# A nanobody interface with a bacterial FeoA-like domain

The target was a bacterial ferrous iron transporter FeoA-like domain-containing protein.

Target sequence: MLFWPVCVGSSHFRIFNKKEFMIPFATQKLMSLWNLKEKEIAIICGLSENIPDRYRRRLRELGFHVDEKVLCVKRTFAGGPRLYRIGNCVYSLERDIADAIEVRKEIL

Starting nanobody, numbered sequentially along its chain: QVQLQESGGGLVQPGGSLRLSCAASGDVSSIKLMGWYRQSPGKQRELVATIWSNGNTKHVYSVKGRFTISRENAKNAWYLQMNSLKPEDTGVYYCHAADSFLRSSWGQGTQVTVSS

Every structure and outcome here was a model's prediction, and none was measured in a laboratory.

## Around target Pro52 and Ile97

The first trial made p.Ser53Asp in the binder's CDR2, and the predicted verdict was an equivalent binder. Serine had only grazed target Pro52, and aspartate did the same, so the added charge apparently found no partner. Although binder Ser100 gained contact with target Tyr55, the starting design remained the parent.

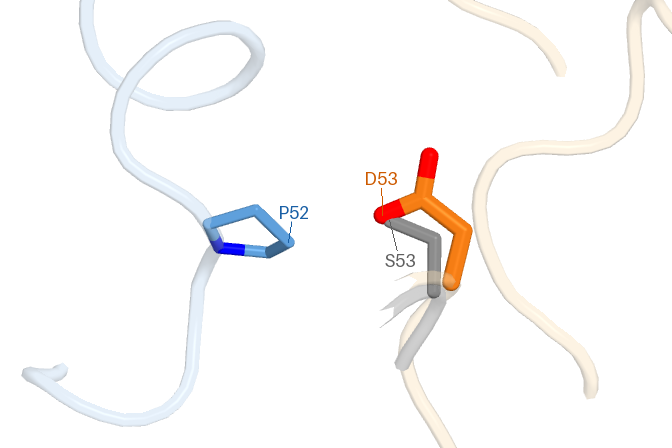
The p.Ser53Asp change beside target Pro52, with the old side chain gray, the new one orange and target residues blue. Dashes in these pictures mark polar contacts in a single prediction; a bond that most other predictions lack is treated as absent in the text.

The binder bearing p.Asn54Phe in CDR2 and p.Ser100Tyr in CDR3 was predicted to underperform the parent by far. Binder Asn54 had rested on target Pro52, while Ser100 had skimmed target Tyr55, Arg58 and Leu62. The variant could not be placed reliably. Either aromatic ring might have been too bulky.

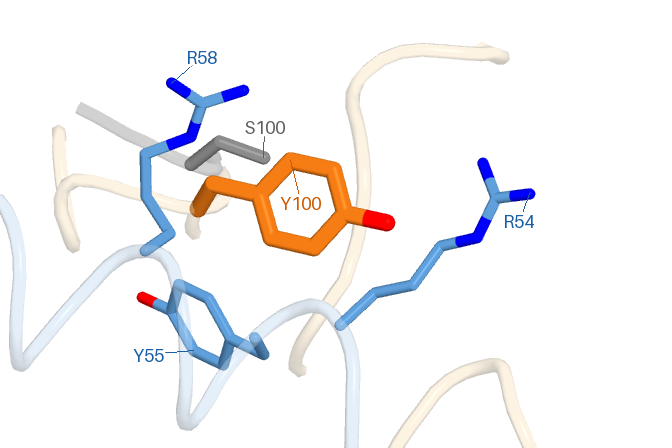
The p.Ser100Tyr change, laid onto the parent's pose, near target Arg54, Tyr55 and Arg58.

With p.Leu33Met in CDR1, predicted binding moved downward. Leucine had packed against target Asp96 and Ile97, and methionine left the pose uncertain. Both are hydrophobic, so leucine's branched shape may have mattered.

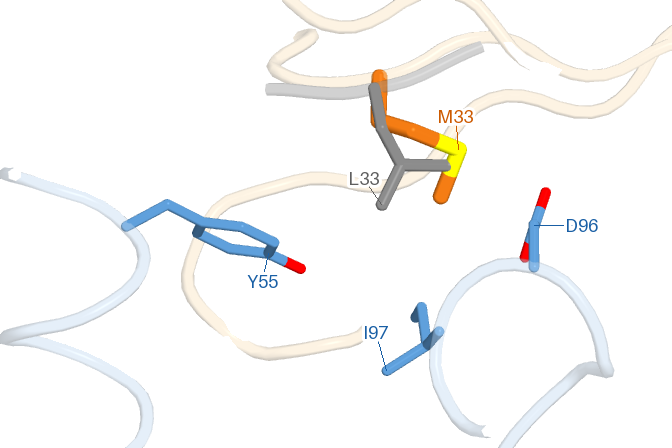
The p.Leu33Met change near target Tyr55, Asp96 and Ile97.

## CDR3 and its neighboring loops

Binding was next evaluated for p.Asn56Ser in CDR2 with p.Leu102Val in CDR3, which were predicted to hurt it severely. Binder Asn56 had hydrogen-bonded to the backbone of target Asn50. Leu102 had nestled among target Leu59, Leu62, Tyr91, Leu93 and Ile97, a hydrophobic patch. No dependable pose emerged, and either shortened side chain could have fallen short of its partners.

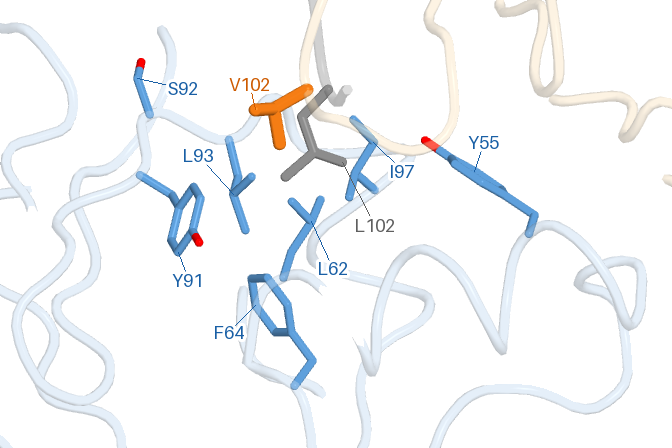
The p.Leu102Val change, laid onto the parent's pose, among target Leu62, Phe64, Tyr91, Leu93 and Ile97.

For p.Asn54Val with p.Leu102Phe, the predicted verdict was an impaired binder. The changes replaced the binder residues touching target Pro52 and the hydrophobic patch, and the complex became uncertain. A rigid ring may have fitted the patch less well than leucine, although valine could equally have been responsible.

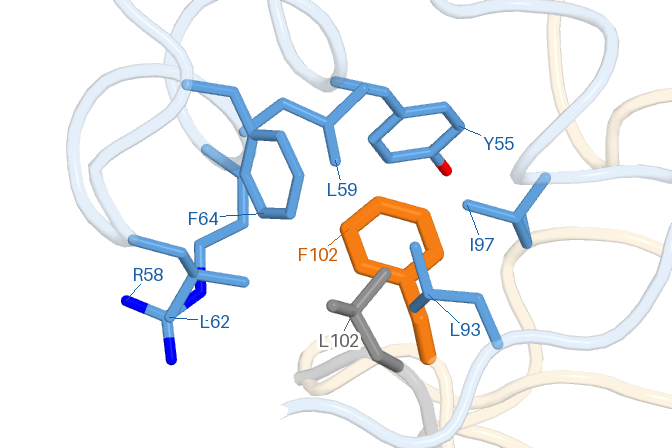
The p.Leu102Phe change among target Leu59, Leu62, Phe64, Leu93 and Ile97.

The binder carrying p.His96Asn in CDR3 fell far below the parent in predicted binding. Histidine had lain against target Glu94 and hydrogen-bonded to target Asp96. With asparagine, no pose was trustworthy. A smaller, neutral amide was probably a poor partner for this acidic pair.

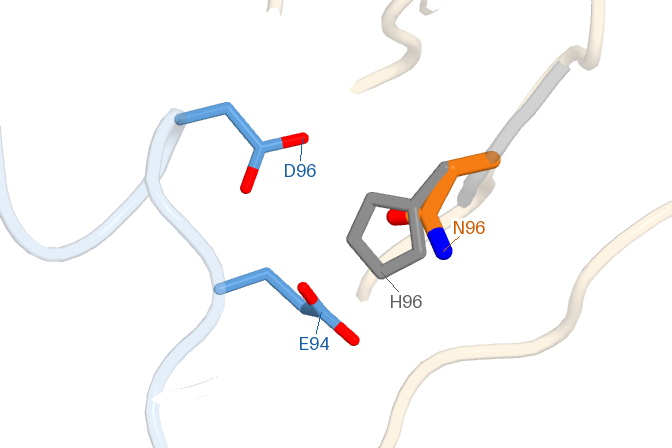
The p.His96Asn change, laid onto the parent's pose, beside target Glu94 and Asp96.

For p.Asp99Glu, also in CDR3, the direction of predicted binding was sharply downward. Binder Asp99 had hydrogen-bonded to target Tyr55 through its own backbone, and the variant had no reliable placement. Glutamate keeps both backbone and charge, so that contact did not explain the loss. Perhaps the longer side chain disturbed the loop.

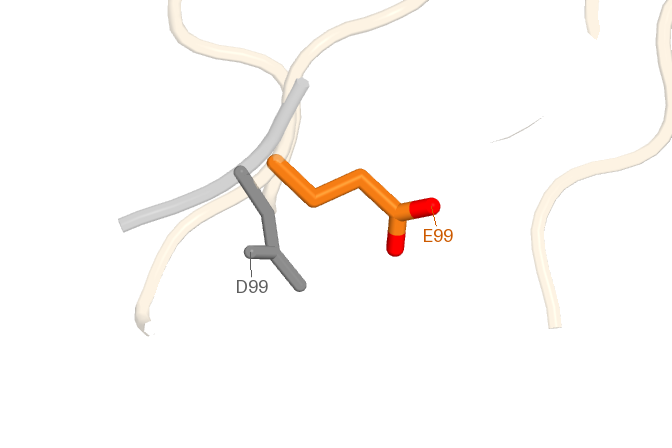
The p.Asp99Glu change, laid onto the parent's pose, with no target residue close enough to be drawn.

Together, p.Gly35Ser in CDR1 and p.Ser104Arg in CDR3 were predicted to hurt binding greatly. Binder Gly35 had only brushed target Asp96, and Ser104 target Glu94. The variant found no settled pose. Arginine might seem suited to an acidic neighbor, but both changes added bulk, and either may have crowded the interface.

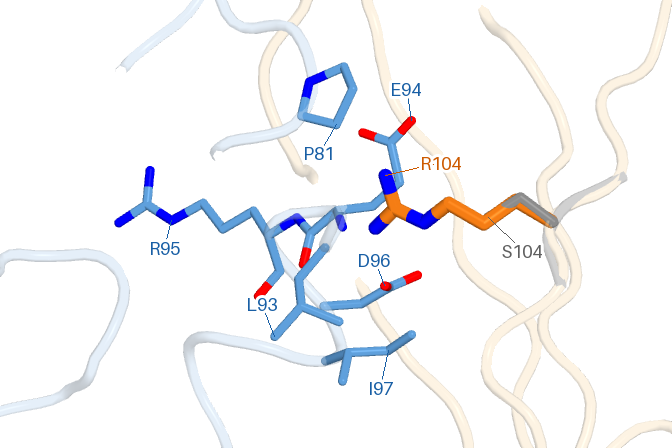
The p.Ser104Arg change, laid onto the parent's pose, near target Leu93, Glu94, Arg95 and Asp96.

## The face of target Tyr55

The trial of p.Lys32Leu in CDR1 returned a predicted verdict of an improved binder. Both residues packed against target Tyr55, but leucine offered the ring a hydrocarbon surface without a charge, plausibly a better match. Binder Ser29 gained a backbone hydrogen bond to target Tyr55, and binder Asn54 shifted from target Pro52 to Asn50, bonding to its backbone. Binder Trp52 lost contact with target Pro52 and Tyr55. This variant became the parent.

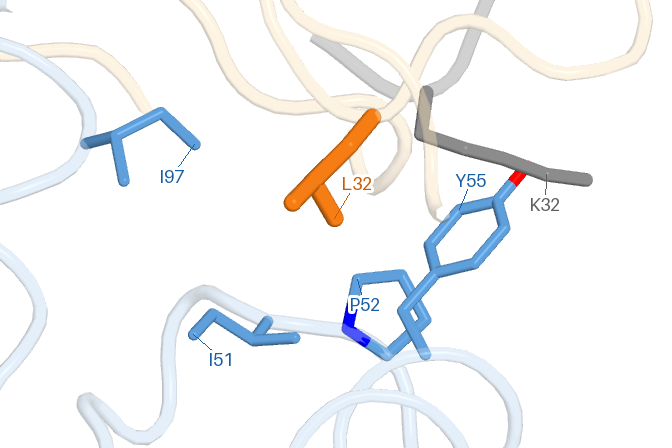
The p.Lys32Leu change near target Ile51, Pro52, Tyr55 and Ile97.

The binder bearing p.Ala98Tyr and p.Ser100Ile, both in CDR3, was predicted to do far worse than its parent. Binder Ala98 had sat against target Ile97, and Ser100 against target Tyr55. The larger replacements could not be positioned with confidence, suggesting that one or both sites lacked room.

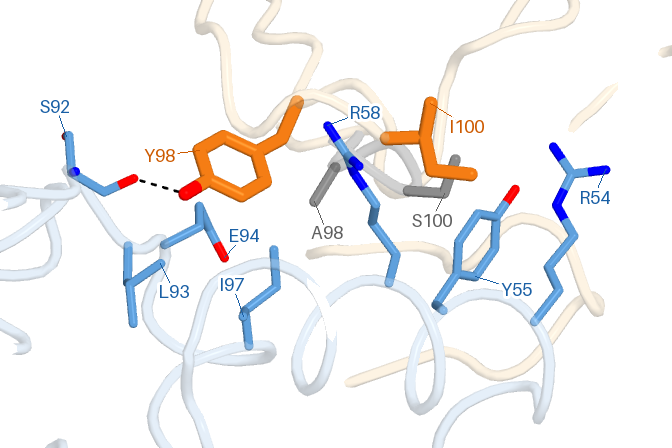
The p.Ala98Tyr and p.Ser100Ile changes near target Tyr55, Arg58, Leu93 and Ile97.

## CDR2 and the rim of the site

After p.Thr50Val in CDR2, predicted binding went down. Threonine had scarcely reached target Asp96, whereas valine packed against it. Binder Leu33 and Trp52 gained contact with target Tyr55, but the Ser29 hydrogen bond disappeared, as did Trp52's contact with target Ala100. Replacing a hydroxyl with a methyl beside a carboxylate probably cost more than the closer packing repaid.

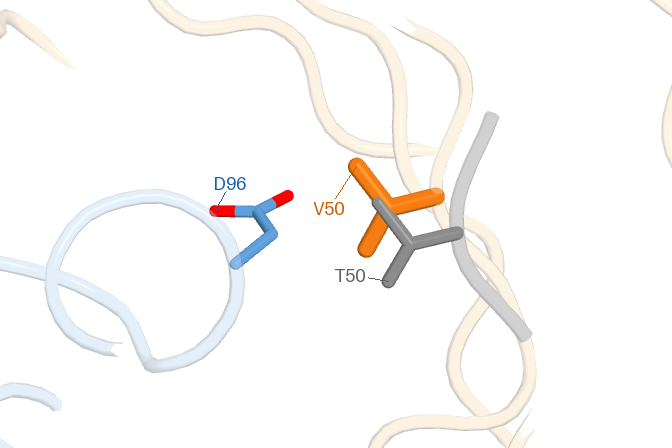
The p.Thr50Val change beside target Asp96.

Binding was evaluated for the CDR2 pair p.Asn54Ser and p.Lys58Gln, which weakened it in the prediction. Serine kept the hydrogen bond to the backbone of target Asn50 but packed against Pro52 instead. Glutamine added a hydrogen bond to target Asn50, where lysine had made no lasting contact. The binder's Ser29 bond was lost, though neither change could be singled out as the cause.

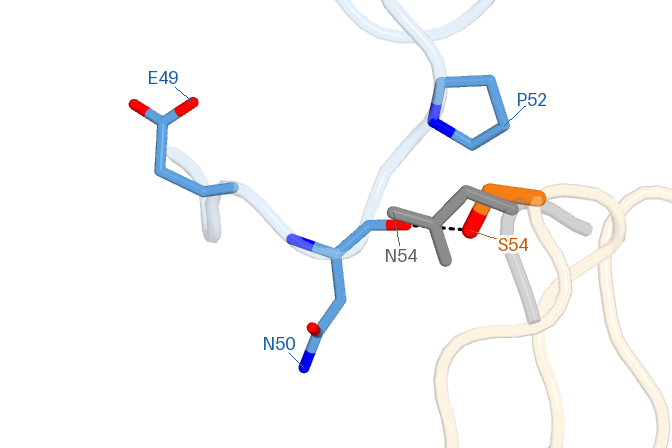
The p.Asn54Ser change near target Glu49, Asn50 and Pro52.

For p.Ser53Asn, the prediction was of an impaired binder. Serine had lightly touched target Pro52 and Tyr55, while asparagine both packed against Tyr55 and hydrogen-bonded to it. These added contacts did not account for the decline, and size alone was a doubtful explanation because aspartate had been tolerated in the earlier parent.

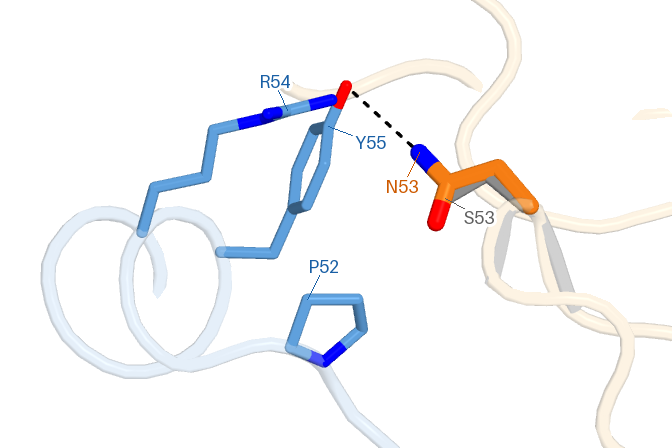
The p.Ser53Asn change near target Pro52, Arg54 and Tyr55, with the old binder laid onto the new pose.

The binder with p.Asn56Thr underperformed the parent in modelled binding. Threonine still touched target Asn50 but lacked asparagine's hydrogen bond to it, and binder Asn54 stopped packing there too. The amide's reach seemed to matter, in keeping with the earlier variant that included serine here.

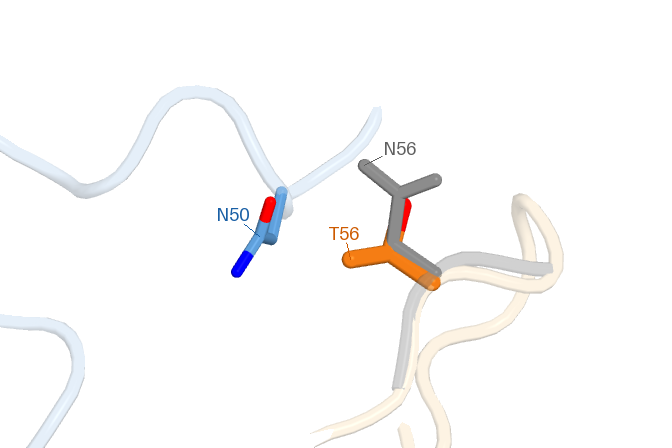
The p.Asn56Thr change beside target Asn50.

## The hydrophobic patch and its surroundings

With p.Leu102Gly, predicted binding dropped steeply. In this parent, leucine had contacted target Leu59, Leu62, Phe64, Tyr91, Leu93 and Ile97. Glycine left nothing to fill that patch, and the pose became unreliable. Made alone, this change gave the clearest evidence that the leucine served as an anchor.

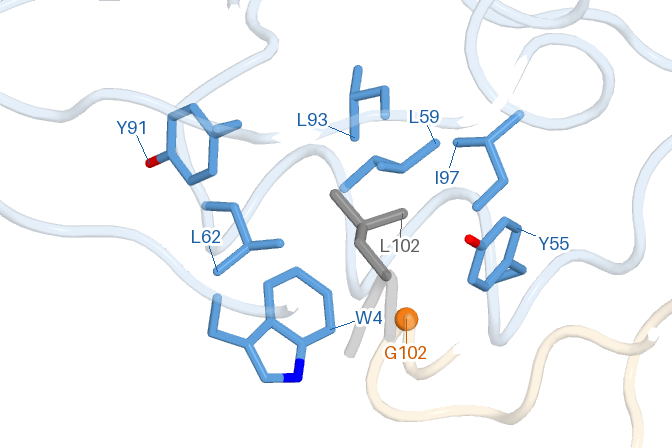
The p.Leu102Gly change among target Leu59, Leu62, Tyr91, Leu93 and Ile97.

The CDR3 changes p.Ser100Trp and p.Phe101Ile were evaluated together and hurt predicted binding. Binder Ser100 had packed against target Tyr55, and Phe101 against target Arg58, whose flat charged group can suit an aromatic ring. Neither replacement held a steady contact. The binder's Ser29 bond also vanished and its CDR2 contacts shifted, suggesting a disturbance beyond the changed loop.

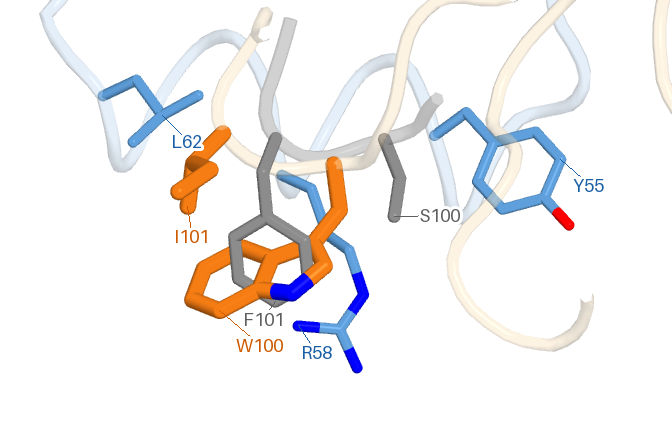
The p.Ser100Trp and p.Phe101Ile changes near target Tyr55, Arg58 and Leu62.

## The Asn50 loop and the acidic pair

The predicted verdict on p.Lys58Leu in CDR2 was an impaired binder. Lysine had no persistent partner, and leucine merely grazed target Asn50, while binder Asn54 moved its packing from target Asn50 to Pro52. These small shifts left the outcome largely unexplained, although both variants that gave up this lysine fared worse.

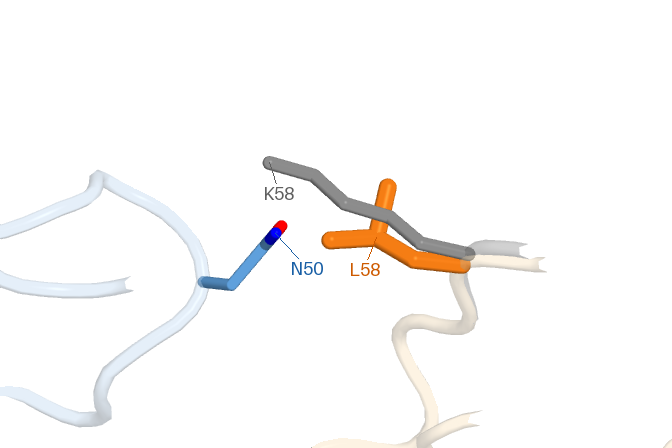
The p.Lys58Leu change beside target Asn50.

The binder bearing p.Leu32Met and p.His96Lys was predicted to outperform the parent by a wide margin. Methionine kept the contact with target Tyr55 and also reached Ile97. Lysine packed against target Glu94 and Asp96, replacing histidine's hydrogen bond to Asp96 with a salt bridge. Binder Trp52 and Asn54 returned to target Pro52, and the Ser29 bond was lost. Wider hydrophobic contact and complementary charge were both plausible contributors, but neither change was tried alone. Both were carried forward in the new parent.

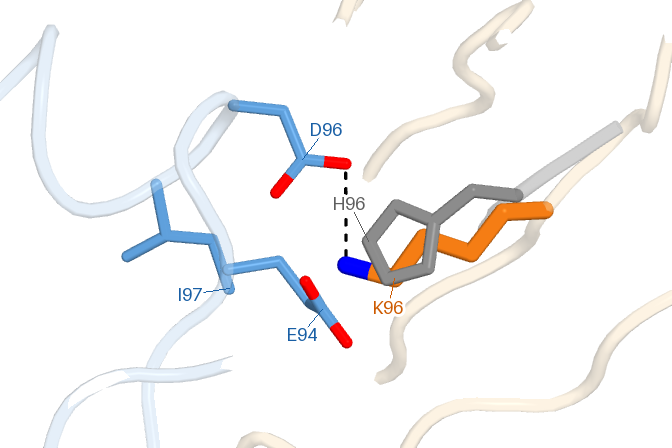
The p.His96Lys change beside target Glu94, Asp96 and Ile97.

For p.Lys96Ala with p.Leu102Thr, predicted binding turned sharply downward. Alanine could not form the salt bridge with target Asp96, and threonine brought a smaller, polar side chain to the hydrophobic patch. No credible pose remained, and the two effects could not be separated.

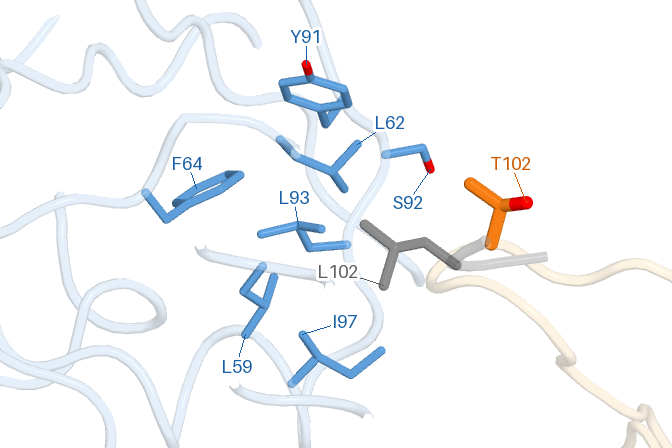
The p.Leu102Thr change among target Leu59, Leu62, Phe64, Tyr91 and Leu93.

## The interface as a whole

The best design carried p.Lys32Met and p.His96Lys relative to the start. Its predicted binding was far better than the starting design's, and its interface was modelled with moderate confidence.

Final sequence: QVQLQESGGGLVQPGGSLRLSCAASGDVSSIMLMGWYRQSPGKQRELVATIWSNGNTKHVYSVKGRFTISRENAKNAWYLQMNSLKPEDTGVYYCKAADSFLRSSWGQGTQVTVSS

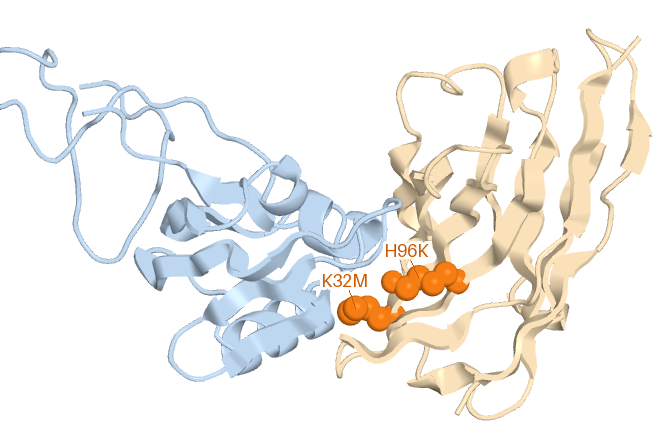
The final complex, with the target pale blue, the binder pale orange and the side chains that differ from the start shown as orange spheres.

The predictions favored a binder that met both the hydrophobic and the acidic parts of this site. The patch around target Leu59, Leu62, Phe64, Tyr91 and Leu93 was best served by leucine at binder position 102. Target Glu94 and Asp96 suited a long, positive side chain at binder position 96, and target Tyr55 an uncharged, hydrophobic one at position 32. The favored combination was Lys96 with Met32.

Around these, the predictions favored keeping the binder's branched Leu33 against target Ile97, the hydroxyl of Thr50 near target Asp96, and the amide of Asn56 at target Asn50. Binder Trp52 and the framework residues Tyr37, Gln44, Arg45, Leu47 and Trp106 also contacted the target but were never varied.

The changes to avoid, by these predictions, were shrinking binder Leu102, placing a small neutral residue at position 96, lengthening Asp99 and replacing Lys58. Added bulk at binder positions 35, 98, 100 and 104 was also suspect, though tested only in paired changes. Extra contacts at positions 50 and 53 did not in themselves improve predicted binding.